The target is the L25 domain of a bacterial bL25, a protein of the large ribosomal subunit. The site combined several strands with neighboring loops and both ends of the target chain, and the binder was a 113-residue nanobody. Everything here, structures and outcomes alike, was predicted by computation rather than measured in an assay.

Target sequence: MAESTIIKLNAKERETDKNPRQIRAQGFIPATVYGKGMDSKNVQICAHEFEMSTRNNRDAVFELNVGSEKYNVVIQELQKNYSTNQVLNIEFKLA

Starting nanobody: DVQLVESGGGLVQPGGSLRLSCAASESILGFRFIAWYRQGPGEQRELVAVIFNSRVTNYADSVKGRFTISRDNAKNMVYLLMSNLRPEDTAVYYCNRSADSPWGQGTQVTVSS

The two are predicted to dock like this:
């Protein structure tokens, strides 16, 4: 069987002057990264990049690049508007 | 709480192979994934390989093509087959169901001529 590599995703810290609707209007998905040994971090991820990397498969480890920091995470929760297929929010947990 | 016990480590020459075992005290079907991590001398613990309950696997770049993670649901075991070992693979190896769960004692792998 083919092996898969950890999927690399770029993220940036969430813009504090915008609400989640505004963030999504700019093509980003609001997300949170959390786990033991770190403070929760609010980030945002390009929706197109995320959609291309996941293709409806939630079983994967992602390497989130947030500035100079890297986190290995899994998707813990994903909220989606099923009538539009838009991903609304992602919770990433350290793997 | 489920206990995961690592075993199978040892001293091996470069280019050699080892198979590590991760024995669970309960059914591993209840875990979304089980992963192997390693921590070298003076280094931070790093994720090495993951196997999901769906049997999807992911590998760190540094070990892809050399290491194979597998699971035996009937025996509640997860394995890490390590091939073509290098001195930089020297580390204590841990299996865990997440970085948030308590760590076991690990199993030492030493690759040395």
């Amino acid at each position: 069987m083919a092996e898969s590599t950890i999927i690399k995703l770029n993220a940036k810290e969430r813009e504090t002057d915008k609400n989640p609707r505004q963030i999504r209007a700019q093509g980003f998905i609001p997300a949170t990264v959390y786990g033991k040994g770190m403070d929760s971090k609010n980030v945002q991820i390009c929706a197109h990049e995320f959609e291309m990397s996941t293709r409806n498969n939630r079983d994967a480890v992602f390497e989130l690049n947030v500035g100079s920091e890297k986190y290995n995470v899994v998707i813990q929760e994903l909220q989606k508007n099923y009538s539009t297929n838009q991903v609304l929010n992602i919770e990433f947990k350290l793997a | 709480d489920v206990q995961l016990v690592e075993s199978g480590g040892g001293l091996v020459q470069p280019g050699g192979s080892l198979r590590l075992s991760c024995a669970a005290s309960e059914s591993i079907l209840g875990f979304r994934f089980i992963a192997w991590y390693r921590q070298g001398p003076g280094e931070q613990r790093e994720l090495v390989a993951v196997i999901f309950n769906s049997r999807v696997t992911n590998y760190a770049d540094s070990v892809k093509g050399r290491f194979t993670i597998s699971r035996d649901n009937a025996k509640n075991m997860v394995y890490l087959l390590m091939s073509n070992l290098r001195p930089e693979d020297t580390a204590v190896y841990y299996c865990n169901r997440s970085a948030d769960s308590p760590w076991g004692q690990g199993t030492q792998v030493t690759v040395s001529s």

Numbering is sequential along each chain, with no antibody scheme applied. In the starting model, the nanobody's CDR2 lay across the target's D59, A60 and V61 and paired backbone to backbone with its N-terminal stretch. From CDR1, R32 reached target D59 and F33 rested on target V74 and A95, while D100 in CDR3 met target K36 and K93. Framework residues added contacts alongside. Each variant was built on the best design so far, which I call the template, and compared with it.

When F52W and N58Q were modeled together in CDR2, the stability of the complex was essentially unaffected. The larger ring at 52 kept target D59, A60 and V74 but left V61. The longer amide at 58 retained the hydrogen bond to the target's V61 backbone and picked up A60, giving up S4 and I6. Binder L47 took over I6, while R32 and S54 each lost a hydrogen bond. The exchanges seem to have balanced out, and the starting design remained the template.

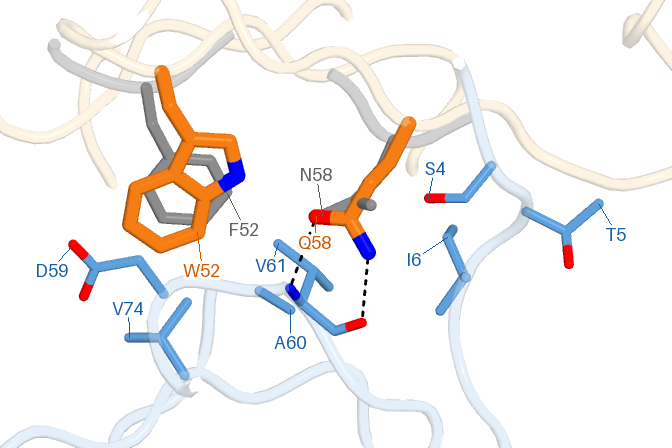
N58Q and F52W near target S4, I6, D59, A60, V61 and V74, with old side chains in gray, new ones in orange and target residues in blue. The close-ups each come from a single predicted structure, whose polar contacts are dashed; the discussion ignores those that don't recur across predictions.

Against the target, the R32F, F52M and T57E variant was predicted to perform far worse than the template. It could not be placed with confidence, so there were no new contacts to read. Binder R32 had supplied a salt bridge to target D59 and hydrogen bonds to the R58 and I75 backbone, none of which a phenyl ring can make. The aromatic packing at 52 was also replaced, and T57 had bonded to target S4 through its backbone. Any of the three could have contributed.

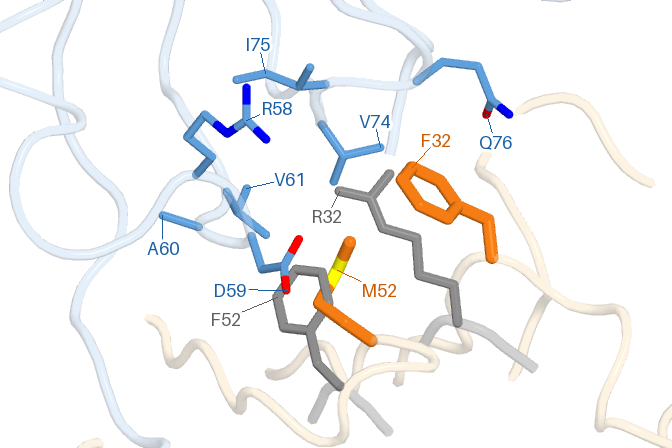
R32F and F52M with target R58, D59, A60, V61, V74 and I75.

The calculation placed the variant with F33Y and N58Q above the template. In CDR1, tyrosine covered target V74 and A95 just as phenylalanine had. Binder Q58 again traded target S4 and I6 for A60, with L47 filling in on I6. A few other contacts dropped away, so the contacts offer no clear reason for the gain, and neither substitution can take the credit alone. Both were carried into the new template.

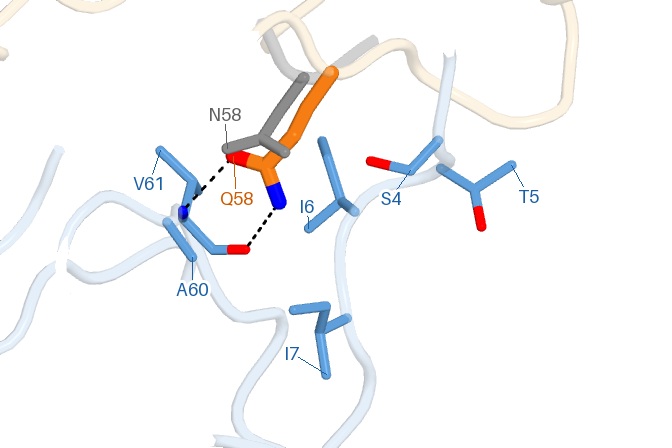
N58Q among target S4, T5, I6, A60 and V61.

With F52W alone, the predicted grip on the target was no tighter or looser than before. The indole reached target V74 in place of V61, and binder A99 gained a backbone hydrogen bond with target A95. In return, the bonds from binder R32 to the target's R58 backbone and from binder S54 to target D59 disappeared. Either aromatic appeared to suit this patch, and the template kept phenylalanine.

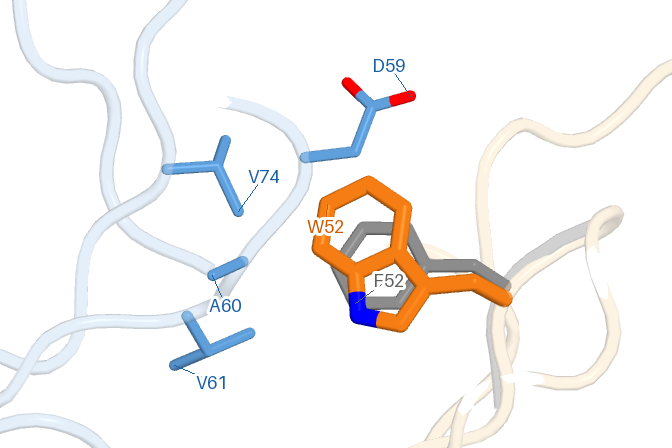
F52W over target D59, A60, V61 and V74.

As for F52W combined with R55G and S98G, the nanobody was predicted to bind better. W52 packed as it had on its own, at the cost of the same hydrogen bonds. In CDR2, R55 had had no lasting contact and glycine only grazed target A2; in CDR3, position 98 brushed target A95 both before and after. Since F52W alone was neutral, one or both glycines probably mattered, perhaps by letting the loops settle more easily. This variant became the template.

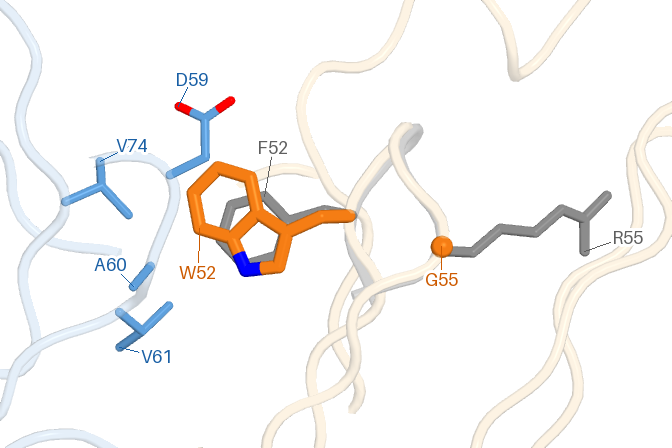
F52W and R55G, shown with target D59, A60, V61 and V74.

When Y33Q was modeled, the complex was strongly destabilized. The tyrosine ring had lain against target V74 and A95, whereas glutamine found no steady partner. Binder Y37 also came off target A95, and D100 lost its packing against target K93. A flexible polar side chain is a poor cover for nonpolar groups, and the ring apparently supported neighboring contacts too. The substitution was discarded.

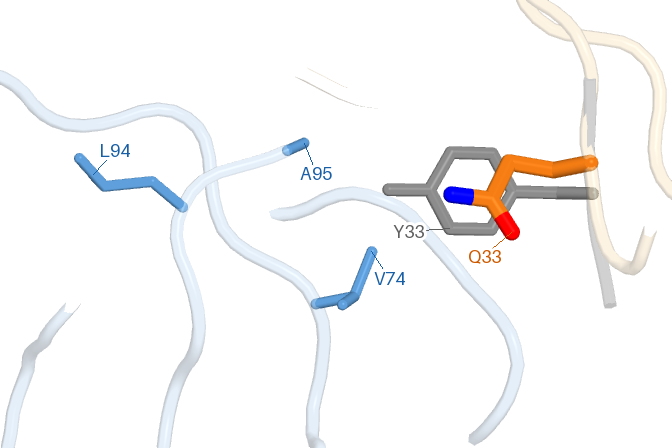
Y33Q beside target V74, L94 and A95.

The R32F and G55F variant was computed to perform much worse than the template. Binder R32 had held target D59 and the I75 backbone, and G55 had skimmed target A2, but neither phenylalanine made a stable contact. Losing the arginine's polar interactions is a plausible cause, though putting a bulky ring in place of a loop glycine may have added to it. Neither was kept.

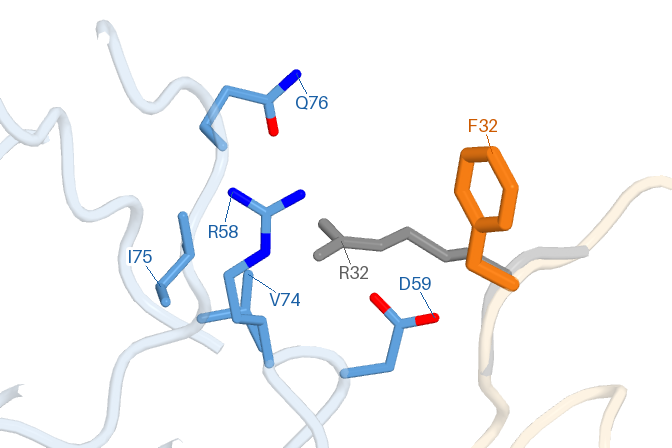
R32F facing target R58, D59, I75 and Q76.

Modeling put the combination of R32L, A99V and D100Q far below the template. In CDR3, V99 packed more fully on target L94 and A95, and Q100 added contacts with target G35 and the L94 backbone. However, the neutral amide gave up the salt bridge to target K93, L32 replaced none of the arginine's bonds, and binder Y33 slipped off target A95. Extra packing apparently could not compensate for losses that included both charge pairs, and the template stood.

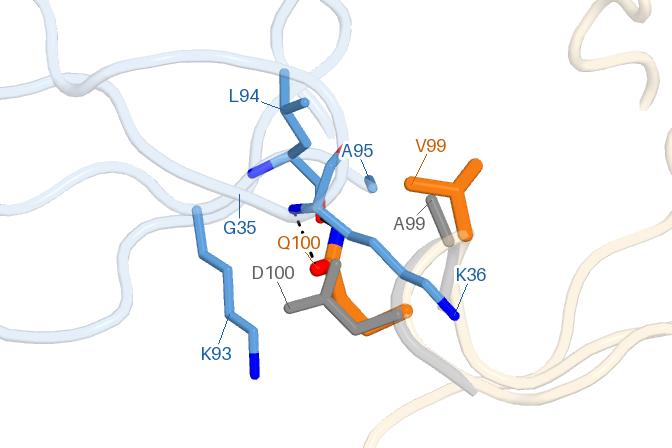
D100Q and A99V with target G35, K36, K93, L94 and A95.

With Y33E, the modeled grip was far looser than before, and no reliable binding pose emerged. The substitution put a carboxylate where the ring had covered target V74 and A95. Burying a charge against nonpolar groups is costly, which would fit with the glutamine result at this position. Tyrosine stayed.

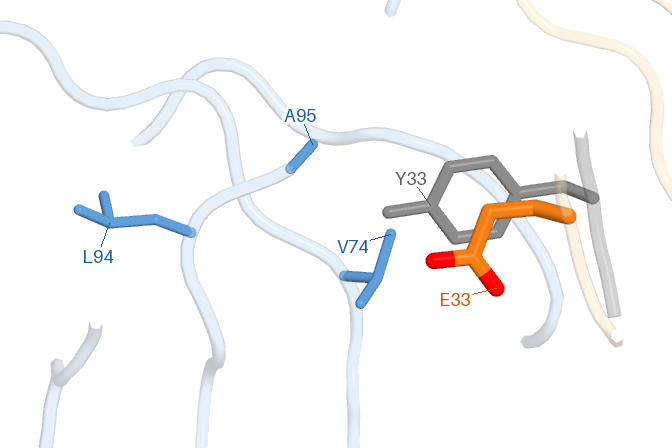
Y33E next to target V74, L94 and A95.

As for W52N, T57L and Q58W, all in CDR2, the expected binding was much weaker. The model gave no trustworthy placement. In the template, W52 had covered target D59, A60 and V74, T57 had hydrogen bonded to target A2 and S4, and Q58 had bonded to the target's V61 backbone. Removing a large ring from one spot and adding one at another may have spoiled the fit, but the effects cannot be separated. None was retained.

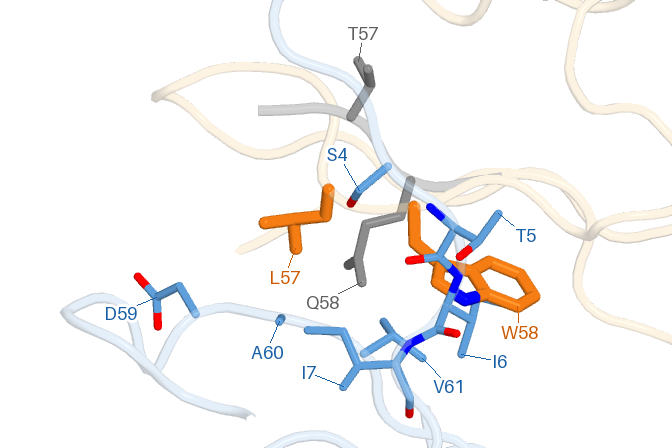
Q58W and T57L, with the variant laid onto the earlier design's pose, near target S4, T5, I6, D59, A60 and V61.

When Q58Y and A99F were modeled, the complex was greatly destabilized, again without a dependable pose. Binder Q58 had fitted against target A60 and V61, and the small A99 had sat at the edge of target L94 and A95. Either ring could have been too bulky, and tyrosine also removed the amide at 58. The template was unchanged.

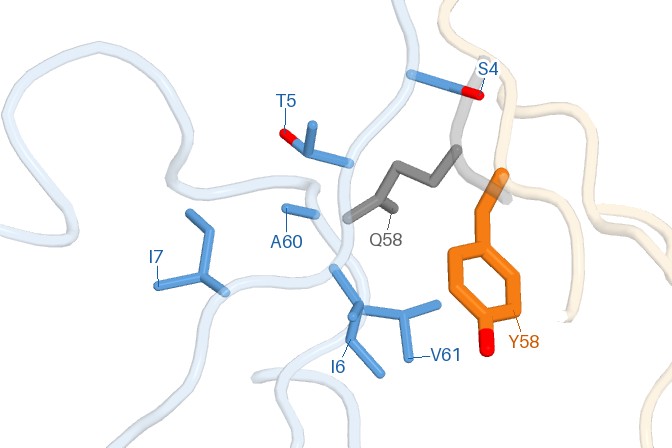
Q58Y with target S4, T5, I6, I7, A60 and V61.

Against the target, the Q58H variant was predicted to do far worse than the template. Histidine still packed on target A60 and V61 and even hydrogen bonded to S4, but the bond to the V61 backbone was gone. Binder L47 also left target I6, while K64 regained a bond to target T5. Asparagine and glutamine had both reached the V61 backbone in earlier models, so a rigid ring may be unable to supply the geometry this spot favors. Glutamine was kept.

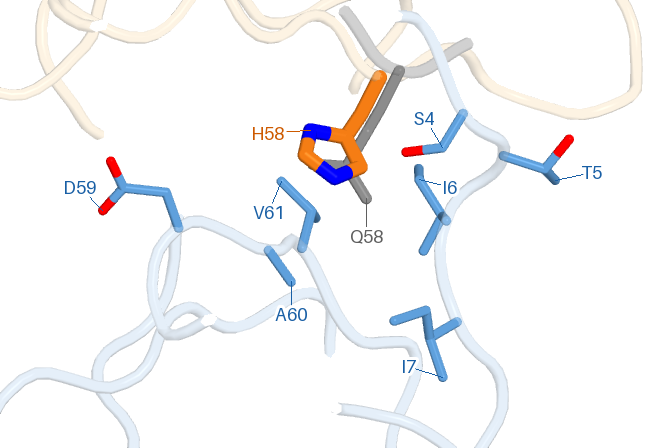
Q58H between target S4, I6, A60 and V61.

The variant carrying Y33S, G55Y and V56E came out far below the template in the calculation, and its position on the target was uncertain. Serine is too small to replace a ring over target V74 and A95, which could be explanation enough given the other results at 33. Binder G55 and V56 had only grazed target A2, and the effect of adding bulk and charge there is unresolved. All three were dropped.

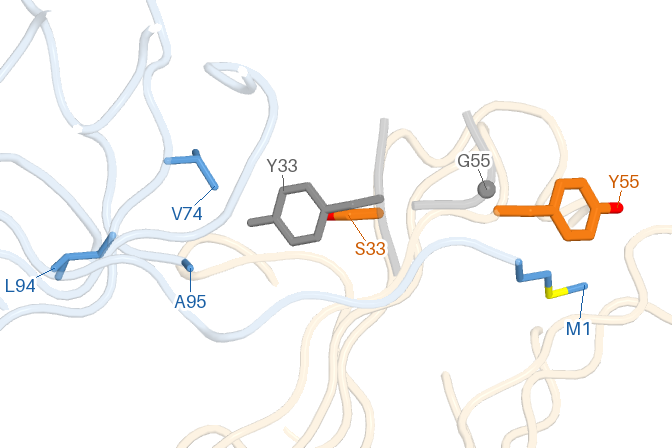
Y33S and G55Y, shown with target M1, V74, L94 and A95.

With R32L alone, the predicted grip was looser than before. Leucine made no lasting contact, forfeiting the salt bridge to target D59 and the hydrogen bond to the I75 backbone, so arginine stayed. The decline was smaller than when A99V and D100Q accompanied it, suggesting that those CDR3 substitutions had carried a cost of their own.

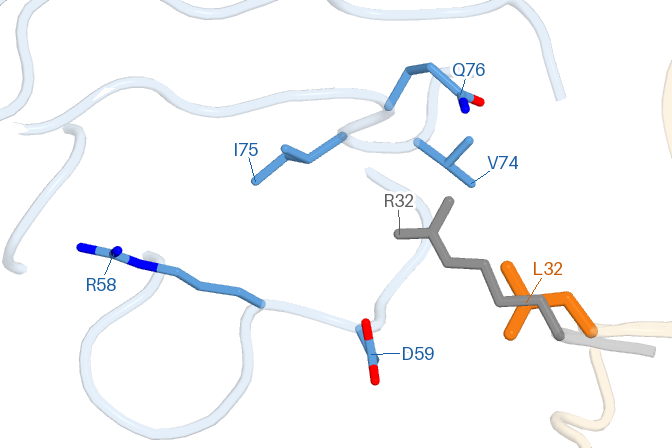
R32L opposite target R58, D59, I75 and Q76.

As for V56K with Q58N, the nanobody ended up binding worse in the prediction. Lysine reached farther than valine and hydrogen bonded to target N57 and the D59 backbone. The shorter amide at 58 recovered target S4 but lost A60 and, on this template, the bond to the V61 backbone. That loss echoes Q58H, although the lysine could also be responsible. Neither was carried forward.

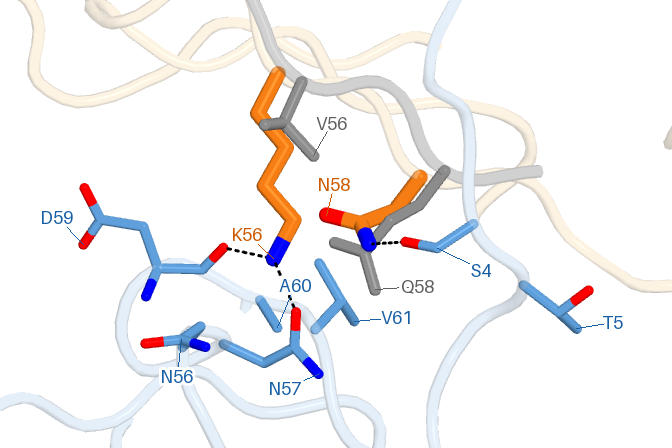
Q58N and V56K with target S4, N56, N57, D59, A60 and V61.

When V56S was modeled, the complex was stabilized. Valine at this CDR2 position had only brushed target A2, and serine had no steady contact at all, so the contacts do not explain the gain. A small polar residue may simply sit more comfortably at the interface rim than a branched nonpolar one. This became the template.

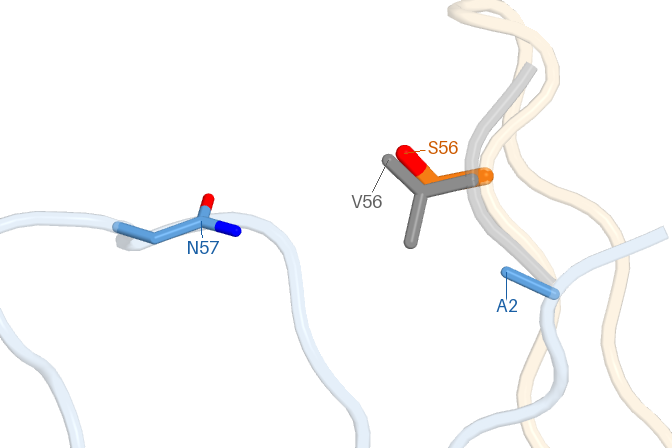
V56S near target A2 and N57.

The I34V variant was computed to perform on par with the template. Neither side chain at this CDR1 position made sustained contact with the target, and trimming one methyl group apparently changed little. Isoleucine was retained.

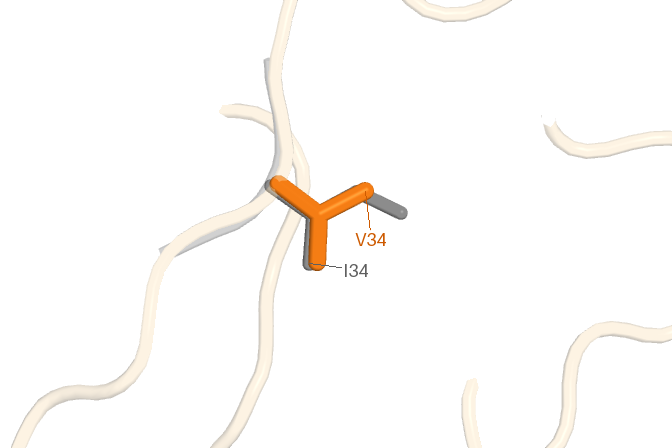
I34V, with no target residue close enough to be drawn.

The prediction for R32E placed it below the template. Glutamate found no steady partner where arginine had engaged target D59 and the I75 backbone. It cannot donate a hydrogen bond to a backbone carbonyl, and its charge matches that of D59. Since neutral leucine also lost ground, the missing arginine interactions may matter more than any repulsion. The substitution was not kept.

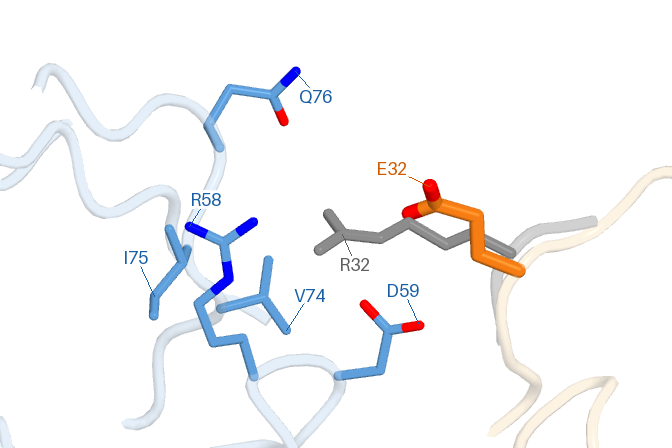
R32E facing target R58, D59, I75 and Q76.

The best design overall was the V56S variant, which carried F33Y, F52W, R55G, V56S, N58Q and S98G. It was predicted to bind far better than the starting nanobody, with a confidently modeled interface.

Final nanobody: DVQLVESGGGLVQPGGSLRLSCAASESILGFRYIAWYRQGPGEQRELVAVIWNSGSTQYADSVKGRFTISRDNAKNMVYLLMSNLRPEDTAVYYCNRGADSPWGQGTQVTVSS

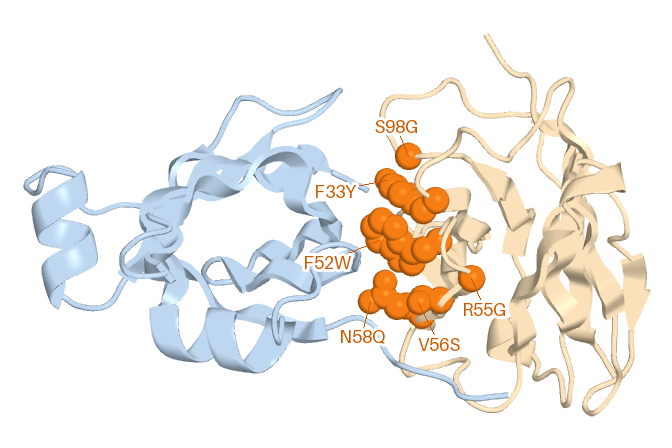
The whole final complex, with the target in pale blue, the binder in pale orange and the side chains that differ from the start as orange spheres.

For this target, the predictions favored aromatic cover over the nonpolar patches, flanked by well-placed polar groups. The clearest preferences were for a ring at binder position 33 over target V74 and A95, glutamine at 58 bonding to the target's V61 backbone, and arginine at 32 holding target D59 and the I75 backbone. At 52, phenylalanine and tryptophan served about equally across target D59, A60 and their nonpolar neighbors. An aspartate at 100 paired with target K93 also looked worth keeping, though it was never changed alone. Binder Y37, L47, V50, Y59, D61 and K64 completed the interface but were not varied.

At the margins, the favored designs had small residues: serine at 56, alanine at 99, and glycines at 55 and 98, whose separate contributions are unknown. The predictions argued against swapping the ring at 33 for a polar or acidic side chain, putting a ring at 58, or replacing the arginine at 32 with a nonpolar or acidic residue. They also gave no support to extra contacts bought at the expense of an existing salt bridge or a hydrogen bond to the target's V61 backbone.